The target is an Rgg/GadR/MutR family transcriptional regulator from Limosilactobacillus fermentum.

Target sequence: MEYGPTISDIRRGKKVRLEELINGVMNQSSYSHFVDGKTETSVNNFALLLDNLNVTYDEFMMIARGFRPDPCEELFTGIFSALRAGDLPALVILRDQTRVLALTATTKVKWINHLACVTQVAYDHLASRTPTPAAKQTLTDYLLECELWTHYETFLFTNLLFLFSAETVRGMQTRLIRNLRRYDTLHPYGNEPFRATIKMILFYLEKQEVTAALETIVELQKFPLRDEMIFERMIQQFVSAMAYTIAGVDQLERIDQTLESLRLTGSIRLAAQLLDHLEEITGANQFTSPHLTALLDHWRQALTE

Starting binder sequence: MTIEDLDKMNMEELKEAHEEFKKWFRENGFEEDARKVVASADEFIDNGDADYLKDVLFVLLVYKVQKQRQMK

Folding the sequences together gives this model.
């Protein structure tokens, strides 16, 4: 990949004059060699060129890739999507693909090895098998040894909660929540910190750890939500009400109101997914009542028609 | 006590309710169990966030209900 030609393409496309771009950065001869791919330039000069183009580094890289997704990111997304869908044949294909990729990689070798490990443990989990020890150890050693968690570590951990005991997740929670808050206002990550916290609450409820779920609900309340984040507000209400009801404080009326709001706004698939969560989690906690039974029966009927 | 009861409270009433929850947990031997949620309530009090304080106090109410059932 040649960064110079991409700079030149962006300058020409934005109609920035050459002297405007290179002013205070480099002379015209140095610029010509850089954009022709004959030389490299310093990181500082490159950053100043981007400033003079009013283009962020992330957007530059997207343009340089021709707006094609990063292959590793696509593979991670595909693996976790297949796991969530219960698509074992897709995981078999992805496992074979990531194994070959790991054997042939000359760049990103460590991270591509993580891809292969993730695919392996996702396959094991869906197939109801014990996680392959080497793959699990590689991922857990990495996550537990890292002192700084960037988006990558947070993404791995919150999608691999099934590898950890509830005790281990609880022991890491303060550090994880602190790291998530650093990203809660950064536009590239949107609402990922909020969604990661929701995944933790659901994980605790599935493990019958109602106290841990309640603690995490309090942490969830500390994430700022913009007014337009209606989905996040509804999910917070639903998940909190579910936890409170299981803990002995009936909030089924709020769950009913949330499902009705989703139905009225046309979010039928989401309402059905939340109903699935309600049934699974109340079942896992051995919670039942005539009100819950009637609510489940009503919404199963209403959402399938 | 319901969440509607908490919604009617002003900040001084919420602070009083918080002190009553802390006293209950301490007197009944559950202070450590409630520690993290109590600390979060203290944070919202310090910041003057009455709406979030109401939500956290509801979680403390839920904890009290849980512990009362365990005492049987």
């Amino acid at each position: 990949m040649e960064y110079g030609p991409t700079i030149s393409d962006i300058r020409r496309g934005k109609k920035v004059r050459l002297e405007e771009l290179i002013n205070g950065v480099m002379n015209q001869s140095s610029y010509s060699h850089f954009v022709d791919g004959k030389t490299e330039t310093s990181v500082n000069n490159f950053a100043l060129l981007l400033d003079n183009l009013n283009v962020t580094y992330d957007e530059f890289m997207m343009i340089a890739r021709g707006f094609r997704p990063d292959p590793c990111e696509e593979l991670f997304t595909g693996i976790f999507s297949a796991l969530r869908a219960g698509d074992l044949p897709a995981l078999v294909i992805l496992r074979d693909q990531t194994r070959v990729l790991a054997l042939t990689a000359t760049t990103k070798v460590k991270w591509i090895n993580h891809l292969a490990c993730v695919t392996q443990v996702a396959y094991d989990h869906l197939a109801s098998r014990t996680p392959t020890p080497a793959a699990k150890q590689t991922l857990t050693d990495y996550l537990l040894e890292c002192e700084l968690w960037t988006h990558y570590e947070t993404f791995l951990f919150t999608n691999l909660l099934f590898l950890f005991s509830a005790e281990t997740v609880r022991g890491m929670q303060t550090r994880l929540i602190r790291n998530l808050r650093r990203y809660d206002t950064l536009h590239p990550y949107g609402n990922e910190p909020f969604r990661a916290t929701i995944k933790m609450i659901l994980f605790y409820l599935e493990k019958q750890e109602v106290t841990a779920a309640l603690e995490t609900i309090v942490e969830l309340q500390k994430f700022p939500l913009r007014d337009e984040m209606i989905f996040e507000r509804m999910i917070q209400q639903f998940v909190s009400a579910m936890a409170y009801t299981i803990a002995g404080v009936d909030q089924l009326e709020r769950i009913d109101q949330t499902l009705e709001s989703l139905r009225l706004t046309g979010s039928i698939r989401l309402a059905a997914q939340l109903l699935d969560h309600l049934e699974e989690i109340t079942g896992a906690n051995q919670f039942t009542s005539p009100h819950l039974t009637a609510l489940l029966d009503h919404w199963r009927q209403a959402l399938t028609e | 006590m319901t969440i509607e009861d908490l919604d009617k409270m002003n900040m001084e009433e919420l602070k009083e309710a918080h002190e009553e929850f802390k006293k209950w947990f301490r007197e009944n031997g559950f202070e450590e169990d409630a520690r993290k949620v109590v600390a979060s309530a203290d944070e919202f009090i310090d910041n003057g966030d009455a709406d979030y304080l109401k939500d956290v106090l509801f979680v403390l109410l839920v904890y009290k209900v849980q512990k009362q059932r365990q005492m049987k």

All structures and binding effects described here are predictions, and none has been measured.

What does Tyr63→Arg, in the binder's fourth helix, do to the starting design? The candidate comes out behind in the prediction. The tyrosine rests against the target's Thr211, whereas with arginine the binder cannot be placed reliably. A charged side chain probably suits this spot poorly, and the starting design remains the running best.

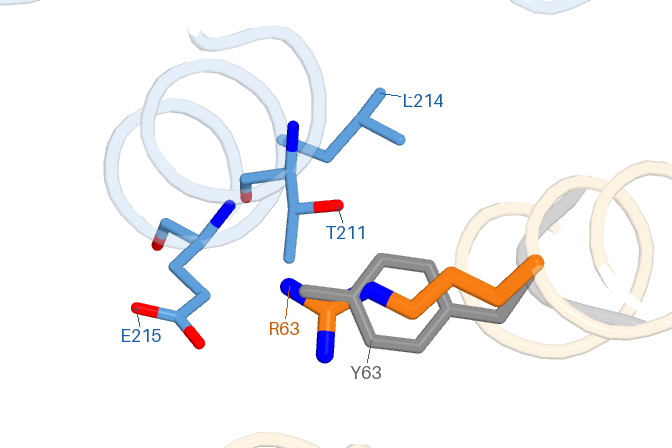
Tyr63→Arg is laid onto the earlier design's pose, with the old side chain gray, the new one orange, and target residues Thr211, Leu214 and Glu215 blue. Here and below, any dashes link polar atoms that lie close in one sampled model; the text follows the consensus of the predictions, so the two can differ.

How does the binder fare with Tyr52→Asn, earlier in the same helix? Predicted binding is about the same. Tyrosine and asparagine both only graze the target's Gln221, so there seems to be little to lose by removing the ring. Tyr52 stays.

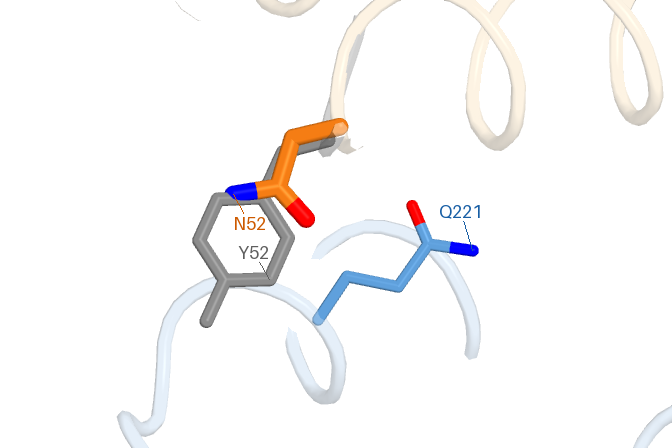
Tyr52→Asn is shown beside the target's Gln221.

What if the mutation is Tyr63→Ser? This candidate is expected to be a weaker binder than the running best. A small polar group replaces the ring that lay against the target's Thr211, and no dependable binding arrangement emerges. Taken with the arginine result, this suggests that the position needs some nonpolar character.

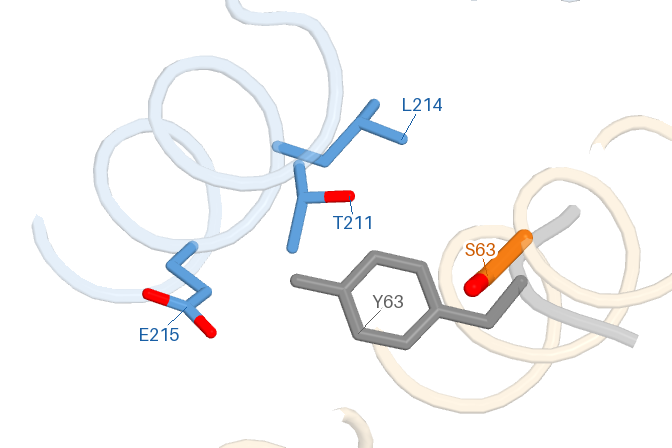
Tyr63→Ser appears with target residues Thr211, Leu214 and Glu215.

What comes of Ser40→Tyr, in the binder's third helix? The prediction is essentially level, so Ser40 stays. Serine hydrogen-bonds to the target's Lys222, while tyrosine leans on that lysine and Val218. Elsewhere, the binder's Ile3, Glu4 and Phe44 gain contacts with the target's Val249, Gln251 and Gln221 respectively, but its Phe58 parts from Val249 and Gln251. The gains and losses may simply cancel.

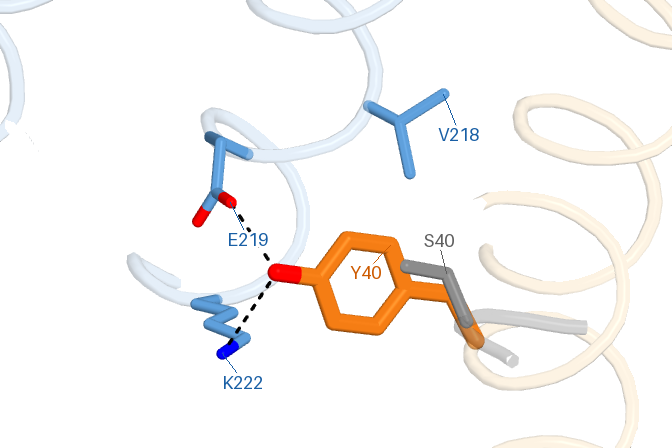
Ser40→Tyr is drawn with the target's Val218, Glu219 and Lys222.

How does Ile3→Glu, in the binder's first helix, compare? The modelled interface improves. Isoleucine hardly reaches the target's Arg254, but glutamate forms a salt bridge with it. A polar side chain is plausibly a better neighbour for that charged group than a hydrocarbon is. This candidate becomes the running best.

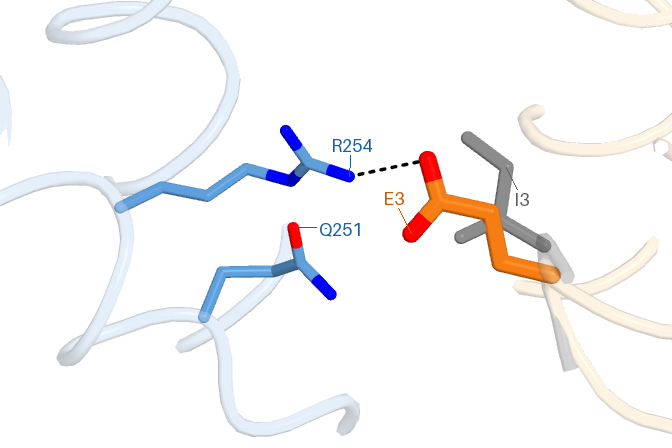
Ile3→Glu is shown with the target's Gln251 and Arg254.

What happens when Asp55→Ala/Val62→Arg are made together in the fourth helix? The candidate falls far behind in the prediction, and neither mutation is kept. Beforehand, the binder's Asp55 only brushes the target's Gln221, while Val62 nestles among the target's Leu214, Tyr244 and Val249. Afterwards, the binder has no trustworthy placement. A long, charged arginine in that hydrophobic patch is a possible cause, but the pair does not separate the two effects.

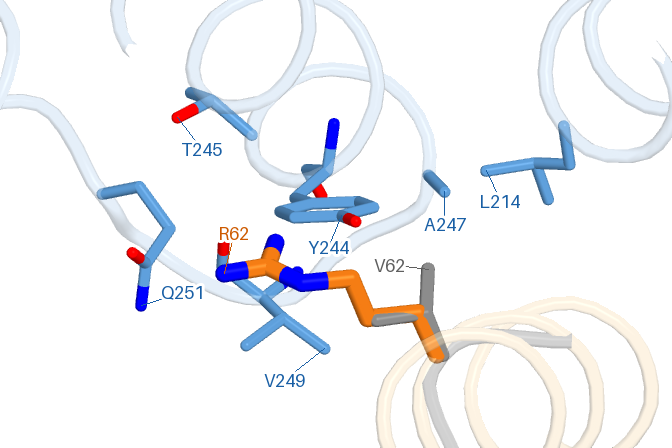
Val62→Arg is laid onto the earlier design's pose, among target residues including Leu214, Tyr244 and Val249.

What is the effect of Leu61→His, also in the fourth helix? The candidate is expected to be a stronger binder and becomes the running best. Leucine has no consistent contact with the target, and histidine only skims the target's Val249, which the binder's Phe58 stops touching. These contacts do not explain the gain.

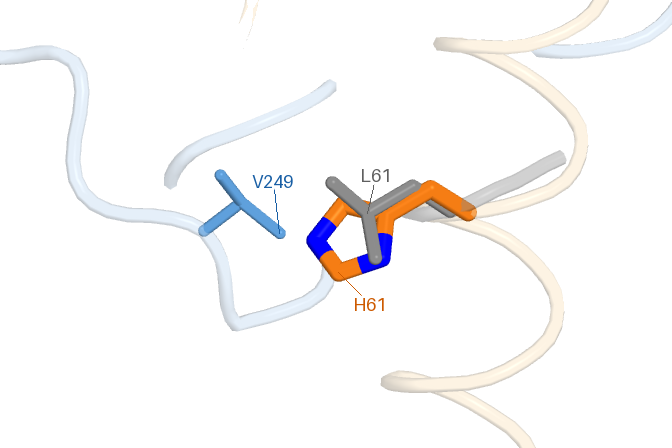
Leu61→His is pictured near the target's Val249.

Where does Glu3→Gln leave the binder? It comes out roughly even in the prediction. The salt bridge gives way to faint contacts with the target's Arg254 and Gln251, and the binder's Phe58 settles against Gln251. That contact may compensate, or a polar side chain may be enough here even without a charge. Glu3 is retained.

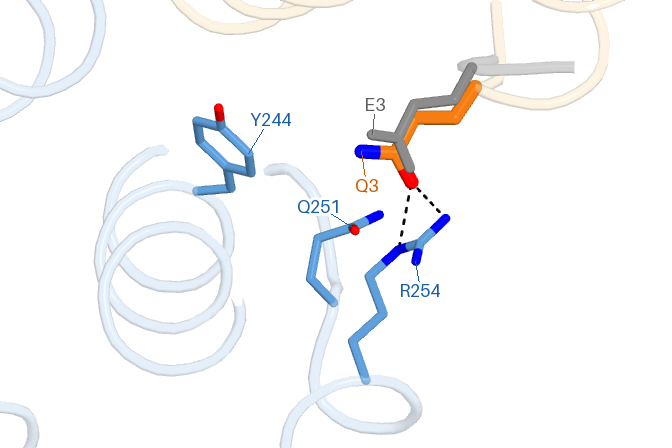
Glu3→Gln appears with the target's Tyr244, Gln251 and Arg254.

How does the interface respond to Val59→Arg, in the binder's fourth helix? In the model it deteriorates sharply, so Val59 stays. Valine fits against the target's Leu214, Val218 and Tyr244, and with arginine no convincing complex is found. Burying a charge among nonpolar groups strips it of water without supplying a partner, which, along with the added bulk, probably accounts for the loss.

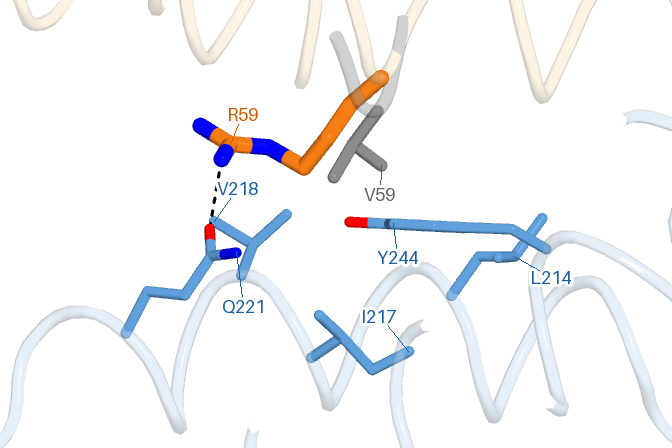
Val59→Arg is shown amid target residues including Leu214, Val218 and Tyr244.

What about Arg69→Lys, near the end of that helix? Expected binding hardly changes, and Arg69 stays. Arginine hydrogen-bonds to the backbone of the target's Ile246 and Ala247 and lies against Gly248, whereas lysine makes only glancing contact with them. Those bonds may add little overall, perhaps because water can satisfy the same backbone groups.

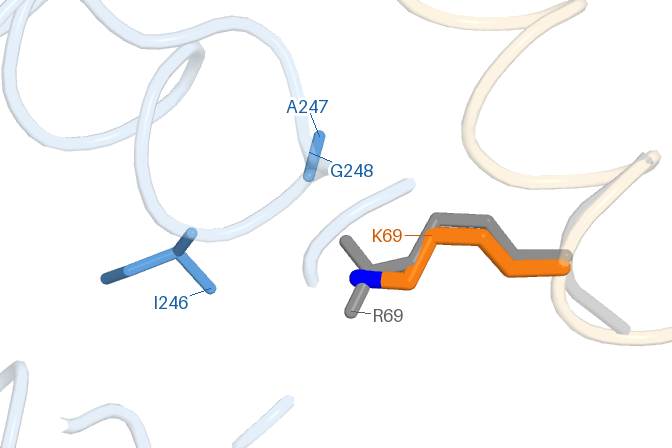
Arg69→Lys is drawn beside the target's Ile246, Ala247 and Gly248.

What does the nearby mutation Lys67→Ser do? The modelled interface holds steady. Lysine just reaches the target's Thr211, and serine makes no lasting contact, so apparently little is given up in this design. The running best keeps Lys67.

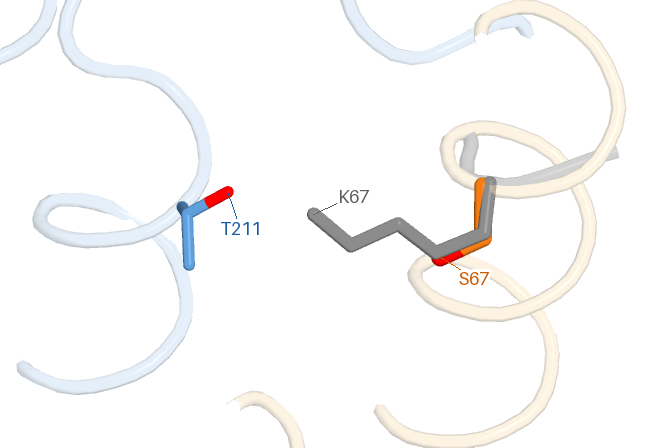
Lys67→Ser is shown with the target's Thr211.

How does a candidate carrying Val62→Asp turn out? It is expected to be a much weaker binder and is set aside. Valine sits against the target's Leu214, Tyr244 and Val249, but aspartate leaves the binder's position uncertain. The two side chains are similar in size, so the likely problem is charge in a hydrophobic patch, which also fits the earlier candidate with arginine here.

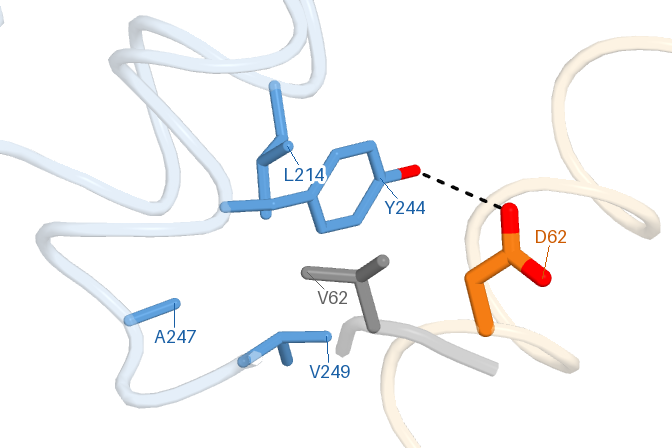
Val62→Asp appears among the target's Leu214, Tyr244, Ala247 and Val249.

What follows from Glu3→Ile, which restores the starting residue? The candidate comes out far behind in the prediction, so Glu3 stays. The salt bridge is lost, isoleucine only grazes the target's Gln251 and Arg254, and the binder's Phe44 loses contact with the target's Lys222. Since glutamine also lacks the bridge yet is tolerated, polarity seems to matter more here than charge.

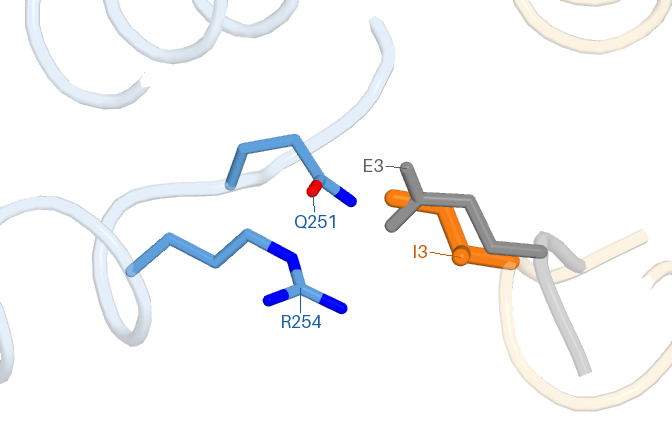
Glu3→Ile is pictured with the target's Gln251 and Arg254.

What does Tyr63→Leu do in the binder's fourth helix? The modelled interface improves greatly, making this the running best. Leucine keeps tyrosine's contacts with the target's Thr211 and Leu214 but gives up its hydrogen bond to Glu215, while the binder's Lys67 gains a hydrogen bond to Thr211. A more compact nonpolar side chain may let the helix seat better, without the polarity of arginine or serine.

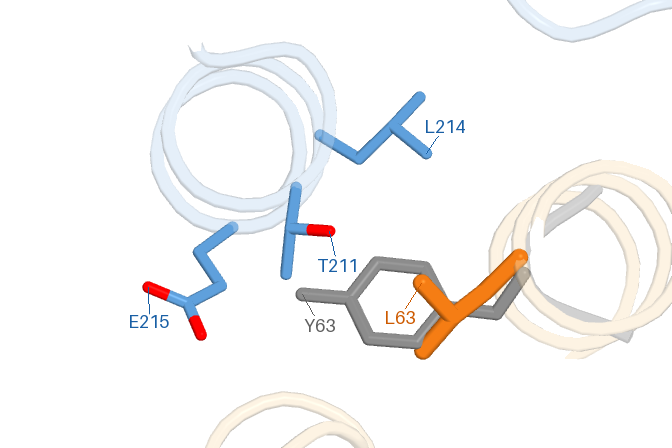
Tyr63→Leu is shown with the target's Thr211, Leu214 and Glu215.

How does the pair Val37→Ile/Tyr52→Leu fare? It comes out ahead in the prediction, and both mutations are carried forward. In the binder's third helix, Ile37 retains valine's contacts with the target's Glu215 and Val218 and also reaches Leu214. Leu52, like tyrosine, merely brushes the target's Gln221. The contacts point toward position 37, though this candidate alone cannot assign the credit.

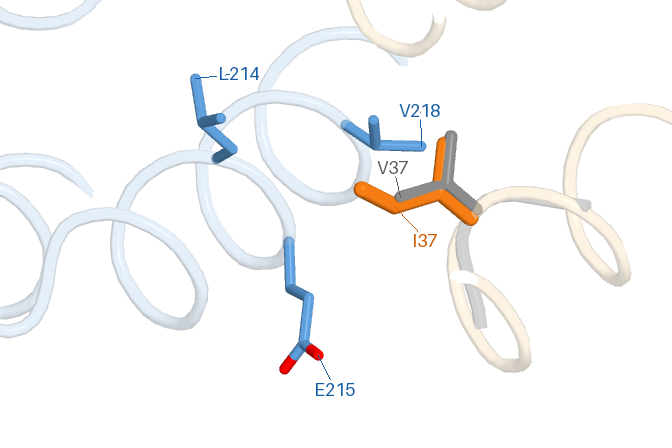
Val37→Ile is drawn with the target's Leu214, Glu215 and Val218.

What happens if Leu52→Tyr undoes half of that pair? Predicted binding is about unchanged, and Leu52 stays. Either residue makes only slight contact with the target's Gln221. Because the advantage survives the reversal, it can be traced to the binder's Ile37, whose extra carbon probably fills space beside the target's Leu214.

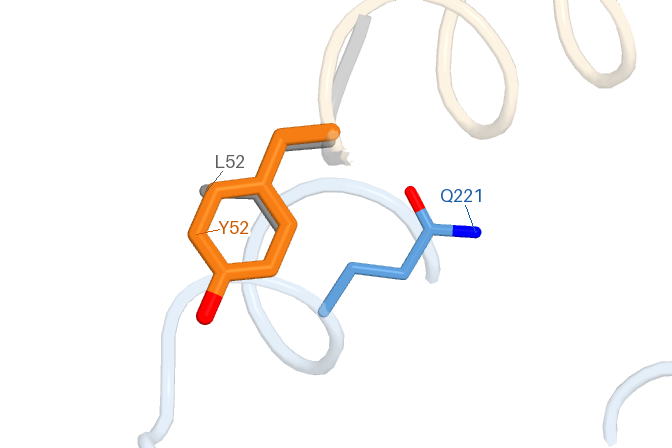
Leu52→Tyr appears next to the target's Gln221.

What results from Leu63→Ala/Arg69→Lys? The candidate is about level in the prediction, and neither mutation is adopted. Alanine scarcely reaches the target's Leu214, against which leucine rests. Lysine keeps the hydrogen bond to the target's Ile246 backbone but loses arginine's hold on Ala247 and Gly248. As lysine alone made little difference earlier, binder position 63 seems to tolerate a small side chain if it is nonpolar.

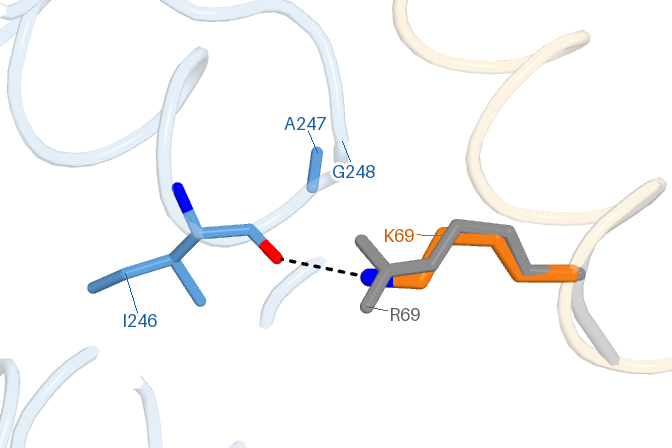
Arg69→Lys is shown alongside target residues Ile246, Ala247 and Gly248.

The best design overall carries Ile3→Glu/Val37→Ile/Tyr52→Leu/Leu61→His/Tyr63→Leu. It is expected to be a far stronger binder than the starting design, and its interface is predicted with confidence.

Its sequence is: MTEEDLDKMNMEELKEAHEEFKKWFRENGFEEDARKIVASADEFIDNGDADLLKDVLFVLHVLKVQKQRQMK

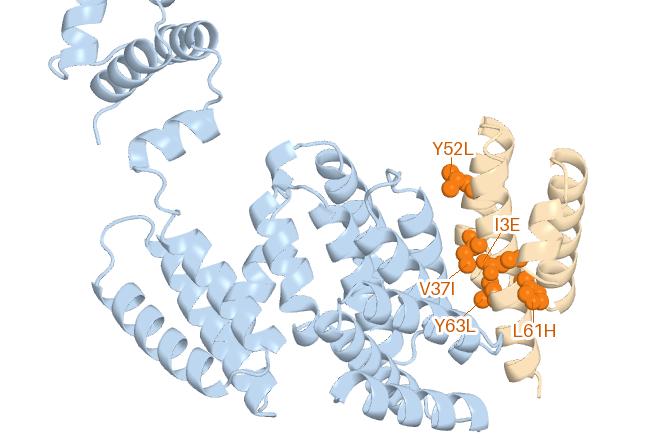
The whole final complex has the target in pale blue and the binder in pale orange, with side chains that differ from the start as orange spheres.

Against this target, the predictions favor a nonpolar binder face covering the target's Leu214, Val218, Tyr244 and Val249. The binder's Val59 and Val62 form its centre, flanked by Ile37, Phe58, Leu63 and Val65. Isoleucine is preferred to valine at binder position 37, and position 63 does best with a compact nonpolar residue such as leucine. His61 is also favored, for reasons the contacts leave unclear.

Around that face, the predictions favor a polar residue, glutamate or glutamine, at binder position 3 near the target's Arg254. The binder's Ser40 and Glu43 make polar contacts with the target's Lys222, and its Gln66 and Lys67 with the target's Thr211, although the substitutions tried at binder positions 40, 52, 67 and 69 make little difference. The choices to avoid are charged side chains at binder positions 59 and 62, arginine or serine at 63, and a hydrophobic residue such as isoleucine at 3.